A tryptophan on a helix is the most distinctive residue of this site, with charged and polar side chains nearby. The target is the XRE-family helix-turn-helix domain of a DNA-binding transcriptional regulator from Bacillaceae, and the binder is an antibody Fv.

Target sequence: MNGTTVKAVRLYLGMTQREFADETGIGVSWLSQIENGRVEPSDRIRMAIAKIFEIDGEFIEVLERSKMLI

Starting design: VH: EVQLLESGGGLVQPGGSLRLSCAVSGITLSNFIMNWVRQAPGKGLEWIGIIFTDGTAHYATWAKGRFTISRDNSKNTVYLQMNSLRAEDTAVYYCARFNPGSSSSSYSYLWGQGTLVTVSS VL: DIQMTQSPSSVSASVGDRVTITCQSSPSSSLFELSWYQQKPGKAPKLLIYEDTNLQSGVPSRFSGSGSGTDFTLTISSLQPEDFATYYCGGFDYSTTIFTFGGGTKVEIK

Backbone model:
Amino acid sequence: MNGTTVKAVRLYLGMTQREFADETGIGVSWLSQIENGRVEPSDRIRMAIAKIFEIDGEFIEVLERSKMLI
Amino acid sequence: EVQLLESGGGLVQPGGSLRLSCAVSGITLSNFIMNWVRQAPGKGLEWIGIIFTDGTAHYATWAKGRFTISRDNSKNTVYLQMNSLRAEDTAVYYCARFNPGSSSSSYSYLWGQGTLVTVSS
Amino acid sequence: DIQMTQSPSSVSASVGDRVTITCQSSPSSSLFELSWYQQKPGKAPKLLIYEDTNLQSGVPSRFSGSGSGTDFTLTISSLQPEDFATYYCGGFDYSTTIFTFGGGTKVEIK
């Protein structure tokens, strides 16, 4: 999971960075750095997101369609 | 090839102020998080704070209000402003690049040589 | 801020000995990460272990990290002459963006 995927999960859930930070326990400043690609998420960060969101086929289809709209 | 070089240390009176510099070479500072850490003579390491690429800074609770971290990306330099200095602030001050939130990055763990600050009458 | 209680403060050991150093974080945090550092006199610290148990590239395999949650251990399986140094744990709390070092453990030749 990279920063682009982290942002995609947050947007799919319809959350602001602050809301997502509150739900995952990740500091807002760290979340911002991860999403802009400045910091690669650690295993701890990946696990924190995985606890609140299950990546499934529907998410992957939405993500792939969103890439094609650009 | 990548180097961090602290400067600006020296002797200062209690209650005085001092600004330390961390000159970064071999990389473009604007892409990197930087930390300040200190070590009193014969004592352990003490984290002061971190500055993010956007200039947002976070501090250890003991450092808030007296110490301010800033960056000037055009000069490839990070600063530590220290005010109301006390004898217990006597230490070697390091700038360091380490990203505890990033896994297996070869650029995540680099320390400068340190600069000595002595606070004495 | 999270506090790191490191023990022992010093250890006297011989080449070939197994050395164990512990760190305990308090209060606990569900989003916390521990690292281990080695420091020799007059030198900046060197990373040994990151994310609790992962060996940094170029660090000898005699070093290992174990533990999770609040209790962590650095082990040197067979002490070498170059391992006489001071060792620090460092804890990072992702939710507060606060990093804290342990008090250090000096490993001395005896």

All structures and outcomes here are computed rather than measured, so real binding may differ. Numbering is sequential along each chain. Binder residues are marked VH or VL, and unmarked ones, such as that tryptophan, W30, are the target's. Each mutant is made from and compared with the current lead, initially the starting design.

Q: Evaluate VL D52→P in CDR-L2: is it predicted to bind better, worse or equivalently?

A: Worse, by prediction. The aspartate forms a salt bridge with R44, while the proline mutant cannot be placed reliably on the target. Proline removes the charge and constrains the backbone, and either could be responsible.

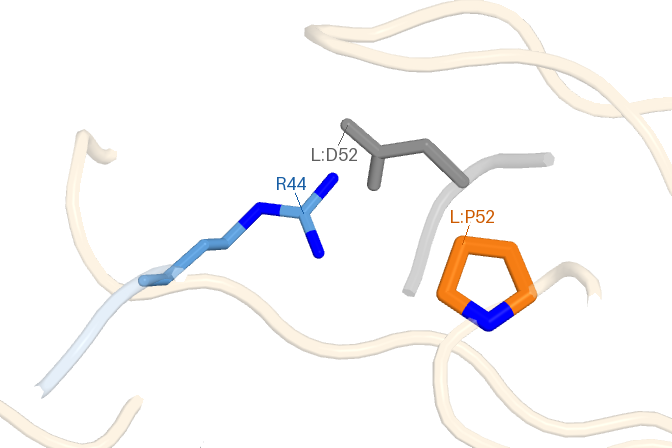
VL D52→P beside target R44, with the old side chain gray, the new one orange and target residues blue. The close-ups each come from a single predicted structure, whose polar contacts are dashed; some don't hold up in repeat predictions, and the text doesn't count them.

Q: How does VH N31→D in CDR-H1 look for binding?

A: Promising: predicted binding improves. Asparagine hydrogen-bonds to R38 and rests against it; aspartate makes a salt bridge instead, and VH I33 gains contact with Q33. Adding a complementary charge without changing size probably explains the gain. This mutant becomes the current lead.

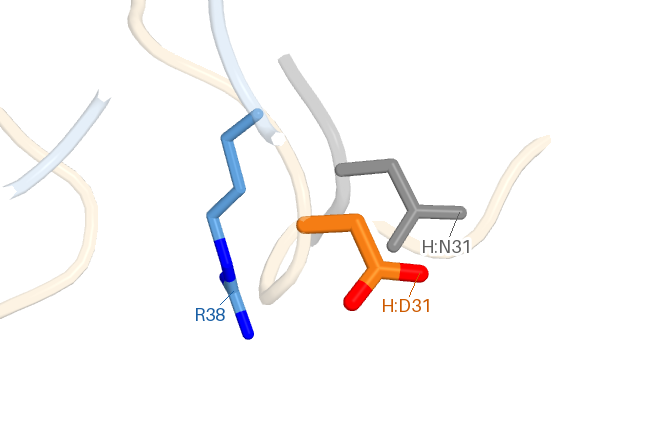
VH N31→D with target R38.

Q: Could you check whether VH F52→D in CDR-H2 gives a better binder than the current lead?

A: No, it is predicted to be far poorer. Phenylalanine lies against S29, W30 and Q33, but with aspartate no dependable binding arrangement emerges. A small, charged group is probably a poor cover for the tryptophan's ring.

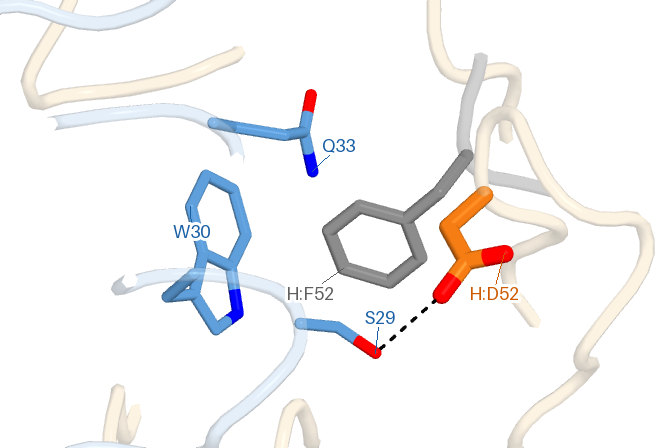
VH F52→D with target S29, W30 and Q33.

Q: Evaluate VH S103→I in CDR-H3: better, worse or equivalent?

A: About equivalent in predicted binding. Serine sits against E40, whereas isoleucine only grazes G37 and R38, apparently finding little use for its hydrophobic surface. The serine stays.

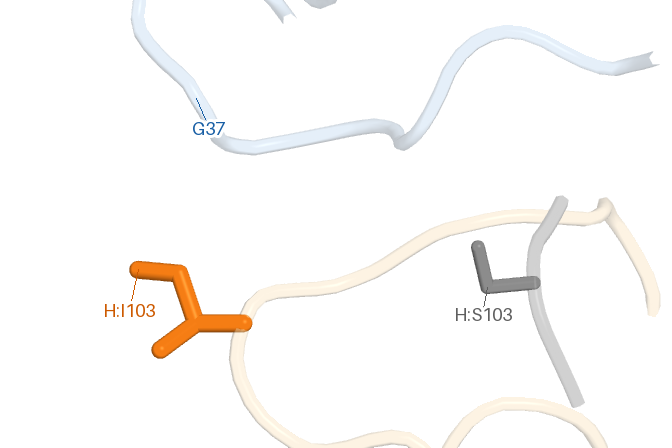
VH S103→I near target G37, with the old binder laid onto the new pose.

Q: How does VL N54→K in CDR-L2 look?

A: Promising, with stronger binding expected. Asparagine has no lasting contact with the target, but the longer, positive lysine reaches D43 and forms a salt bridge. It may also offset the repulsion between D43 and nearby VL E51. The substitution is carried forward.

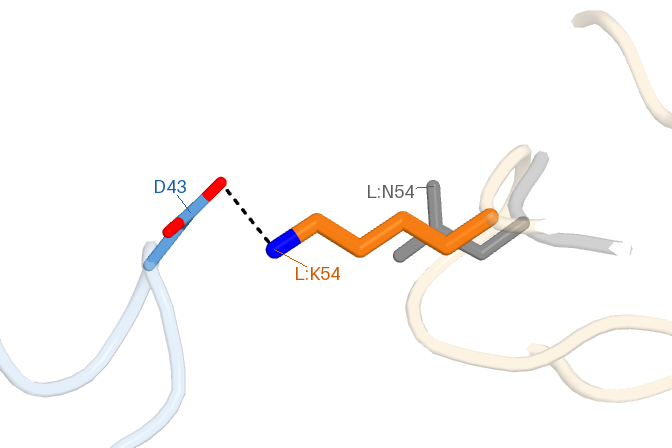
VL N54→K with target D43.

Q: Does combining VH F52→D with VL E33→D, in CDR-L1, beat the current lead?

A: No, predicted binding is far weaker. VH D52 hydrogen-bonds to S29 but gives up phenylalanine's contacts with W30 and Q33. W30 also loses its packing with VH I50 and its hydrogen bond with VL T97. A new salt bridge from VL D33 to R44 does not compensate. Given its earlier result alone, VH F52→D is the likelier main cause.

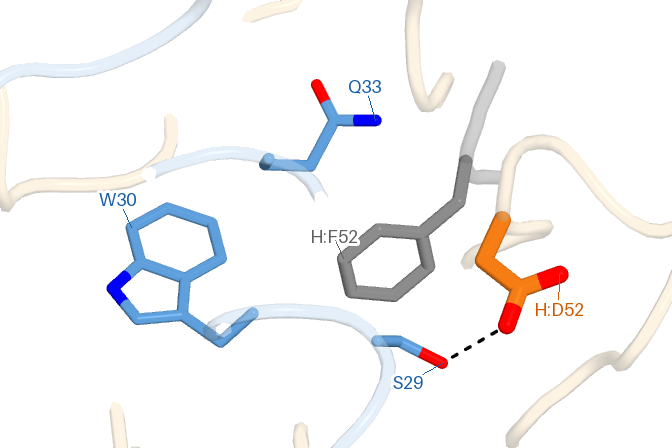
VH F52→D with target S29, W30 and Q33.

Q: Evaluate VL E33→D alone: better, worse or equivalent?

A: Worse, according to the model. Glutamate hydrogen-bonds to S42 and leans on R44. The shorter aspartate keeps that bond and forms a salt bridge with R44, while VH H58 gains a hydrogen bond to S29. These favorable-looking contacts do not explain the decline.

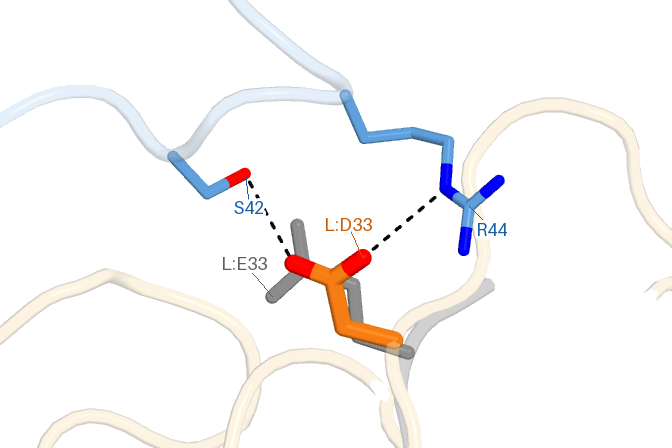
VL E33→D with target S42 and R44.

Q: How does VL E33→D look together with VL T97→E in CDR-L3?

A: Promising: modelled binding improves. Threonine touches and hydrogen-bonds to W30. Glutamate lies along G27, S29 and W30 and accepts hydrogen bonds from the backbone of V28, S29 and W30. These residues begin a helix, where free NH groups welcome a negative charge. VL D33 again pairs with R44, and VL Y94 gains a hydrogen bond to S42, though VH I50 leaves W30. Since VL E33→D alone is unfavorable, VL E97 probably drives the gain, by itself or through the pairing. Both join the current lead.

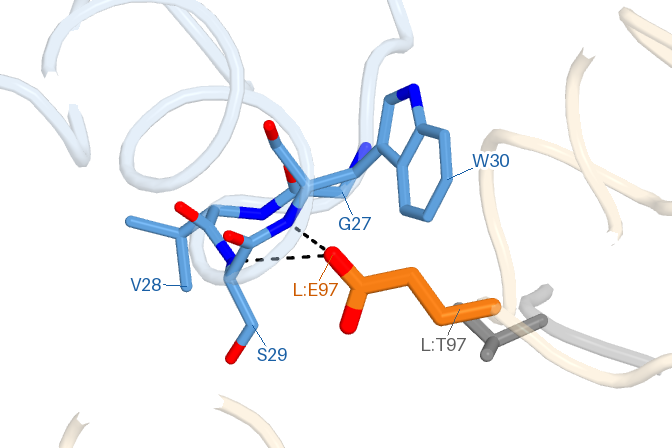
VL T97→E with target G27, V28, S29 and W30.

Q: Please check VH P100→R in CDR-H3: is that a better binder?

A: No, the two are predicted to be on par. Proline just brushes W30. Arginine settles against E40 and makes a backbone-to-backbone hydrogen bond with it, but no salt bridge. VL E51 meanwhile loses its bond to the D43 backbone, so gains and losses may cancel. Proline stays.

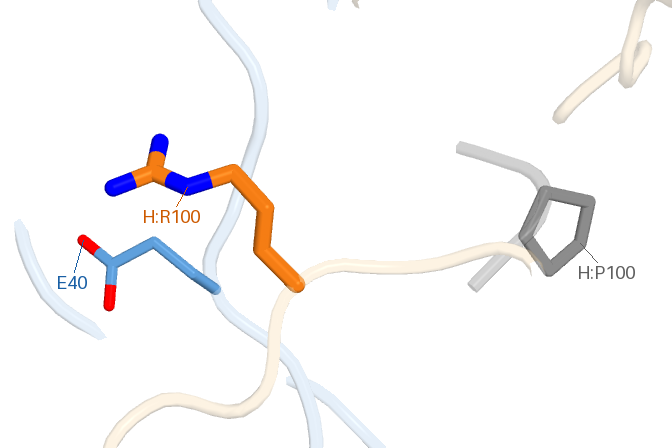
VH P100→R with target E40, the old binder laid onto the new pose.

Q: Evaluate VH P100→R plus VH S105→G, both in CDR-H3: better, worse or equivalent?

A: Roughly equivalent, as computed. The arginine makes the same trade and also approaches the like-charged R46. VH S102 picks up contact with G37, including a hydrogen bond to its backbone, but neither serine nor glycine at VH 105 engages the target steadily. Neither substitution is kept.

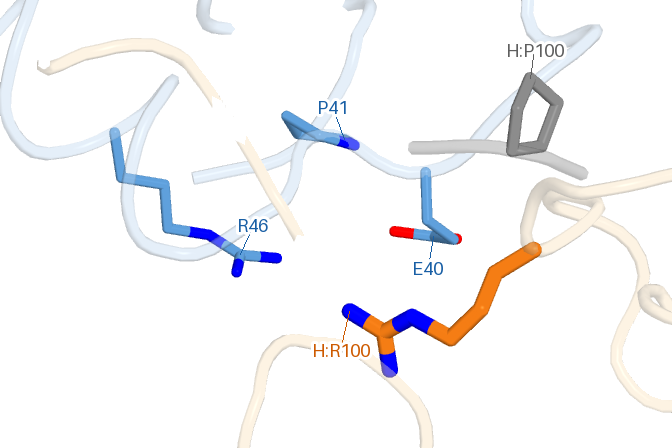
VH P100→R with target E40, P41 and R46, the old binder laid onto the new pose.

Q: How does VH T53→Y in CDR-H2 look with VL E51→K in CDR-L2?

A: Poor; predicted binding deteriorates sharply. Tyrosine contacts Q33 and R38 but lacks threonine's hydrogen bond to Q33. Lysine removes a like-charge approach to D43, yet gives up glutamate's bond to that residue's backbone and only skims E40 and S42. The salt bridge from VL K54 to D43 disappears, as do the bonds from VL D33 and VL Y94 to S42. The polar network seems disrupted, though neither substitution can be singled out.

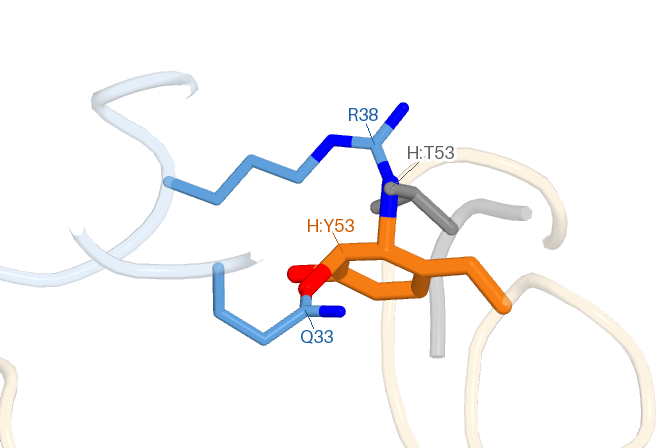
VH T53→Y with target Q33 and R38.

Q: Is the VL Y94→R mutant, in CDR-L3, a better binder than the current lead?

A: No, it is expected to be much poorer. Arginine retains the backbone bond to G27 and the contacts with W30 and I45, but loses tyrosine's hydrogen bond to S42. A flexible, charged side chain probably suits this hydrophobic patch less well than an aromatic ring.

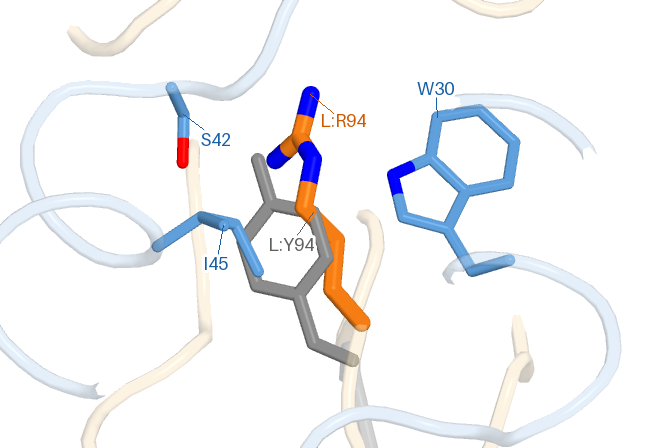
VL Y94→R with target W30, S42 and I45.

Q: Evaluate VH S105→G alone: better, worse or equivalent?

A: Essentially equivalent in the prediction. Neither residue holds a contact with the target, and VL E97's loss of its bond to the V28 backbone has no evident cost. The current lead stands.

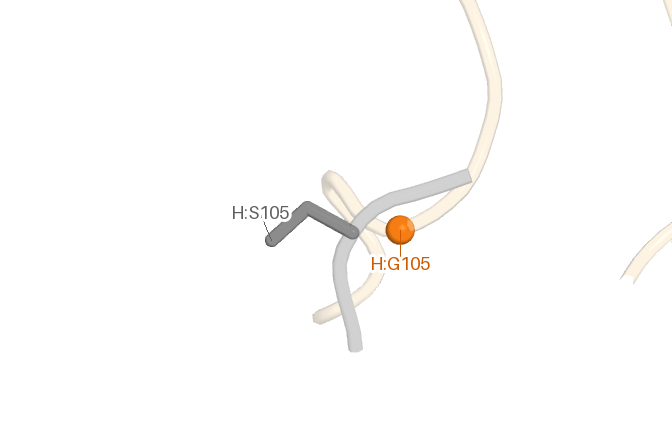
VH S105→G, with no target residue close enough to be drawn.

Q: How does VH S30→N in CDR-H1 look with VL L31→F in CDR-L1?

A: Unremarkable, with predicted binding about unchanged. Asparagine loses serine's faint touch on R38. Phenylalanine keeps leucine's contacts with G25 and I26 and extends to R44, I45 and A48. The wider coverage brings the pair no net benefit, and neither is adopted.

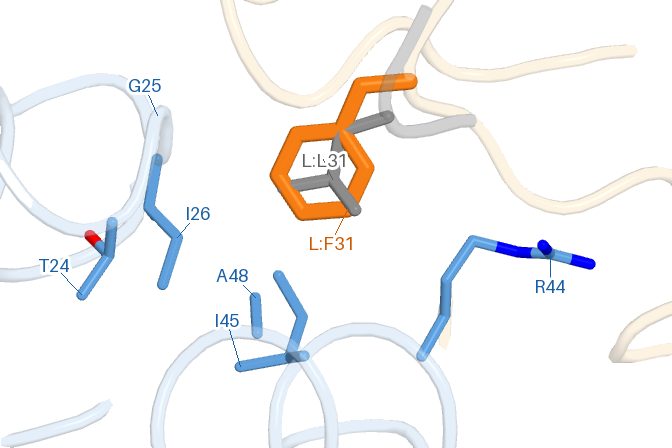
VL L31→F with target T24, G25, I26, R44, I45 and A48.

Q: Could you check whether VH F52→L with VH S105→G gives a better binder?

A: Yes, it is predicted to be better. Leucine covers S29, W30 and Q33 as phenylalanine does. Neighboring VH T53 now packs against Q33 and adds a backbone hydrogen bond to it, while VL E97 trades its V28 bond for another to S29. The glycine stays out of contact and is neutral alone, so leucine probably accounts for the gain: it is hydrophobic, unlike aspartate, and may allow a closer fit than phenylalanine. Both are carried forward.

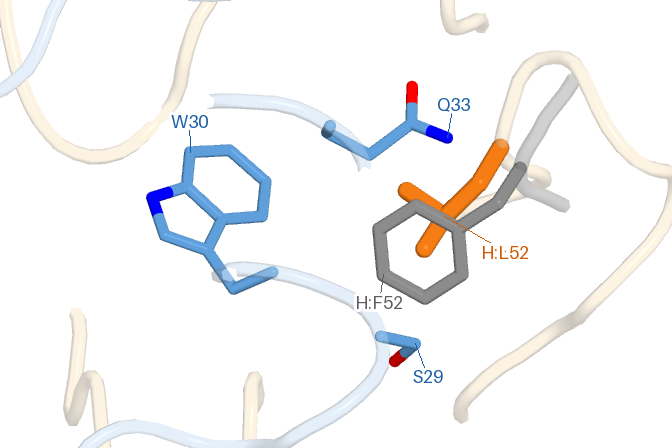
VH F52→L with target S29, W30 and Q33.

Q: Evaluate VL F32→G in CDR-L1: better, worse or equivalent?

A: Worse, as modelled. The backbone hydrogen bond to R44 survives, but VH T53 loses its backbone bond to Q33 and VH N99 leaves W30. The phenylalanine may support the loop's shape, with glycine's flexibility unsettling more distant contacts. It is not kept.

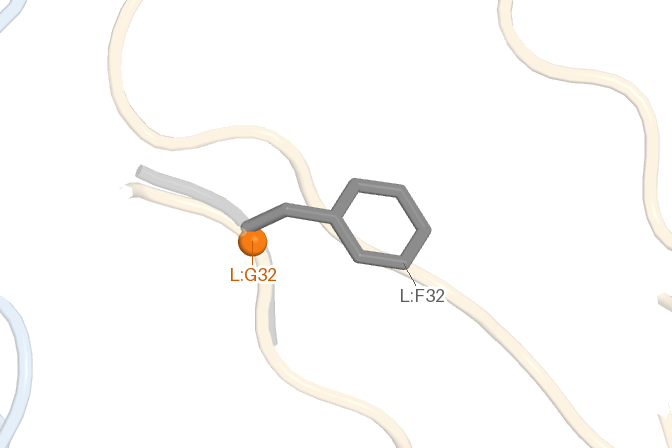
VL F32→G, with no target residue close enough to be drawn.

The best design overall therefore carries VH N31→D, F52→L and S105→G with VL E33→D, N54→K and T97→E. It is predicted to bind far better than the starting design, through a confidently modelled interface.

Final design: VH: EVQLLESGGGLVQPGGSLRLSCAVSGITLSDFIMNWVRQAPGKGLEWIGIILTDGTAHYATWAKGRFTISRDNSKNTVYLQMNSLRAEDTAVYYCARFNPGSSSGSYSYLWGQGTLVTVSS VL: DIQMTQSPSSVSASVGDRVTITCQSSPSSSLFDLSWYQQKPGKAPKLLIYEDTKLQSGVPSRFSGSGSGTDFTLTISSLQPEDFATYYCGGFDYSTEIFTFGGGTKVEIK

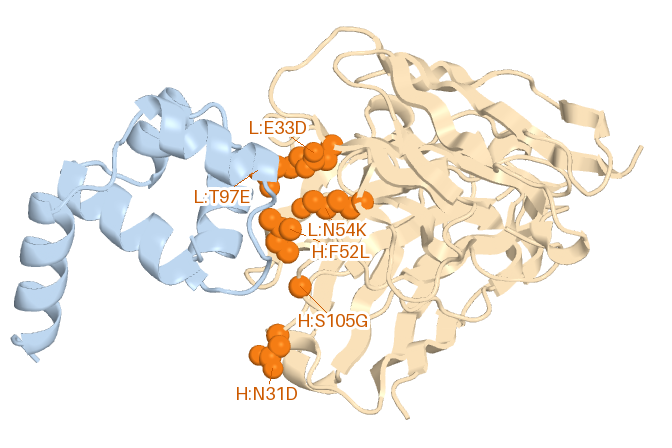
The whole final complex, with the target pale blue, the binder pale orange and side chains that differ from the start as orange spheres.

The predictions favor a largely nonpolar surround for W30: a compact hydrophobic residue at VH 52 and tyrosine at VL 94, supported by VH I33 and VL F92. Around this core they favor matched charges, with aspartate at VH 31 for R38, aspartate at VL 52 for R44 and lysine at VL 54 for D43. Glutamate at VL 97 suits the helix start near S29, and aspartate at VL 33 is favored only alongside it.

They disfavor aspartate at VH 52, arginine at VL 94, proline at VL 52, glycine at VL 32, and replacing the hydrogen-bonding VH T53 and VL E51 together with tyrosine and lysine. The CDR-H3 substitutions tried show no clear benefit of their own, and extra contacts alone do not ensure better predicted binding.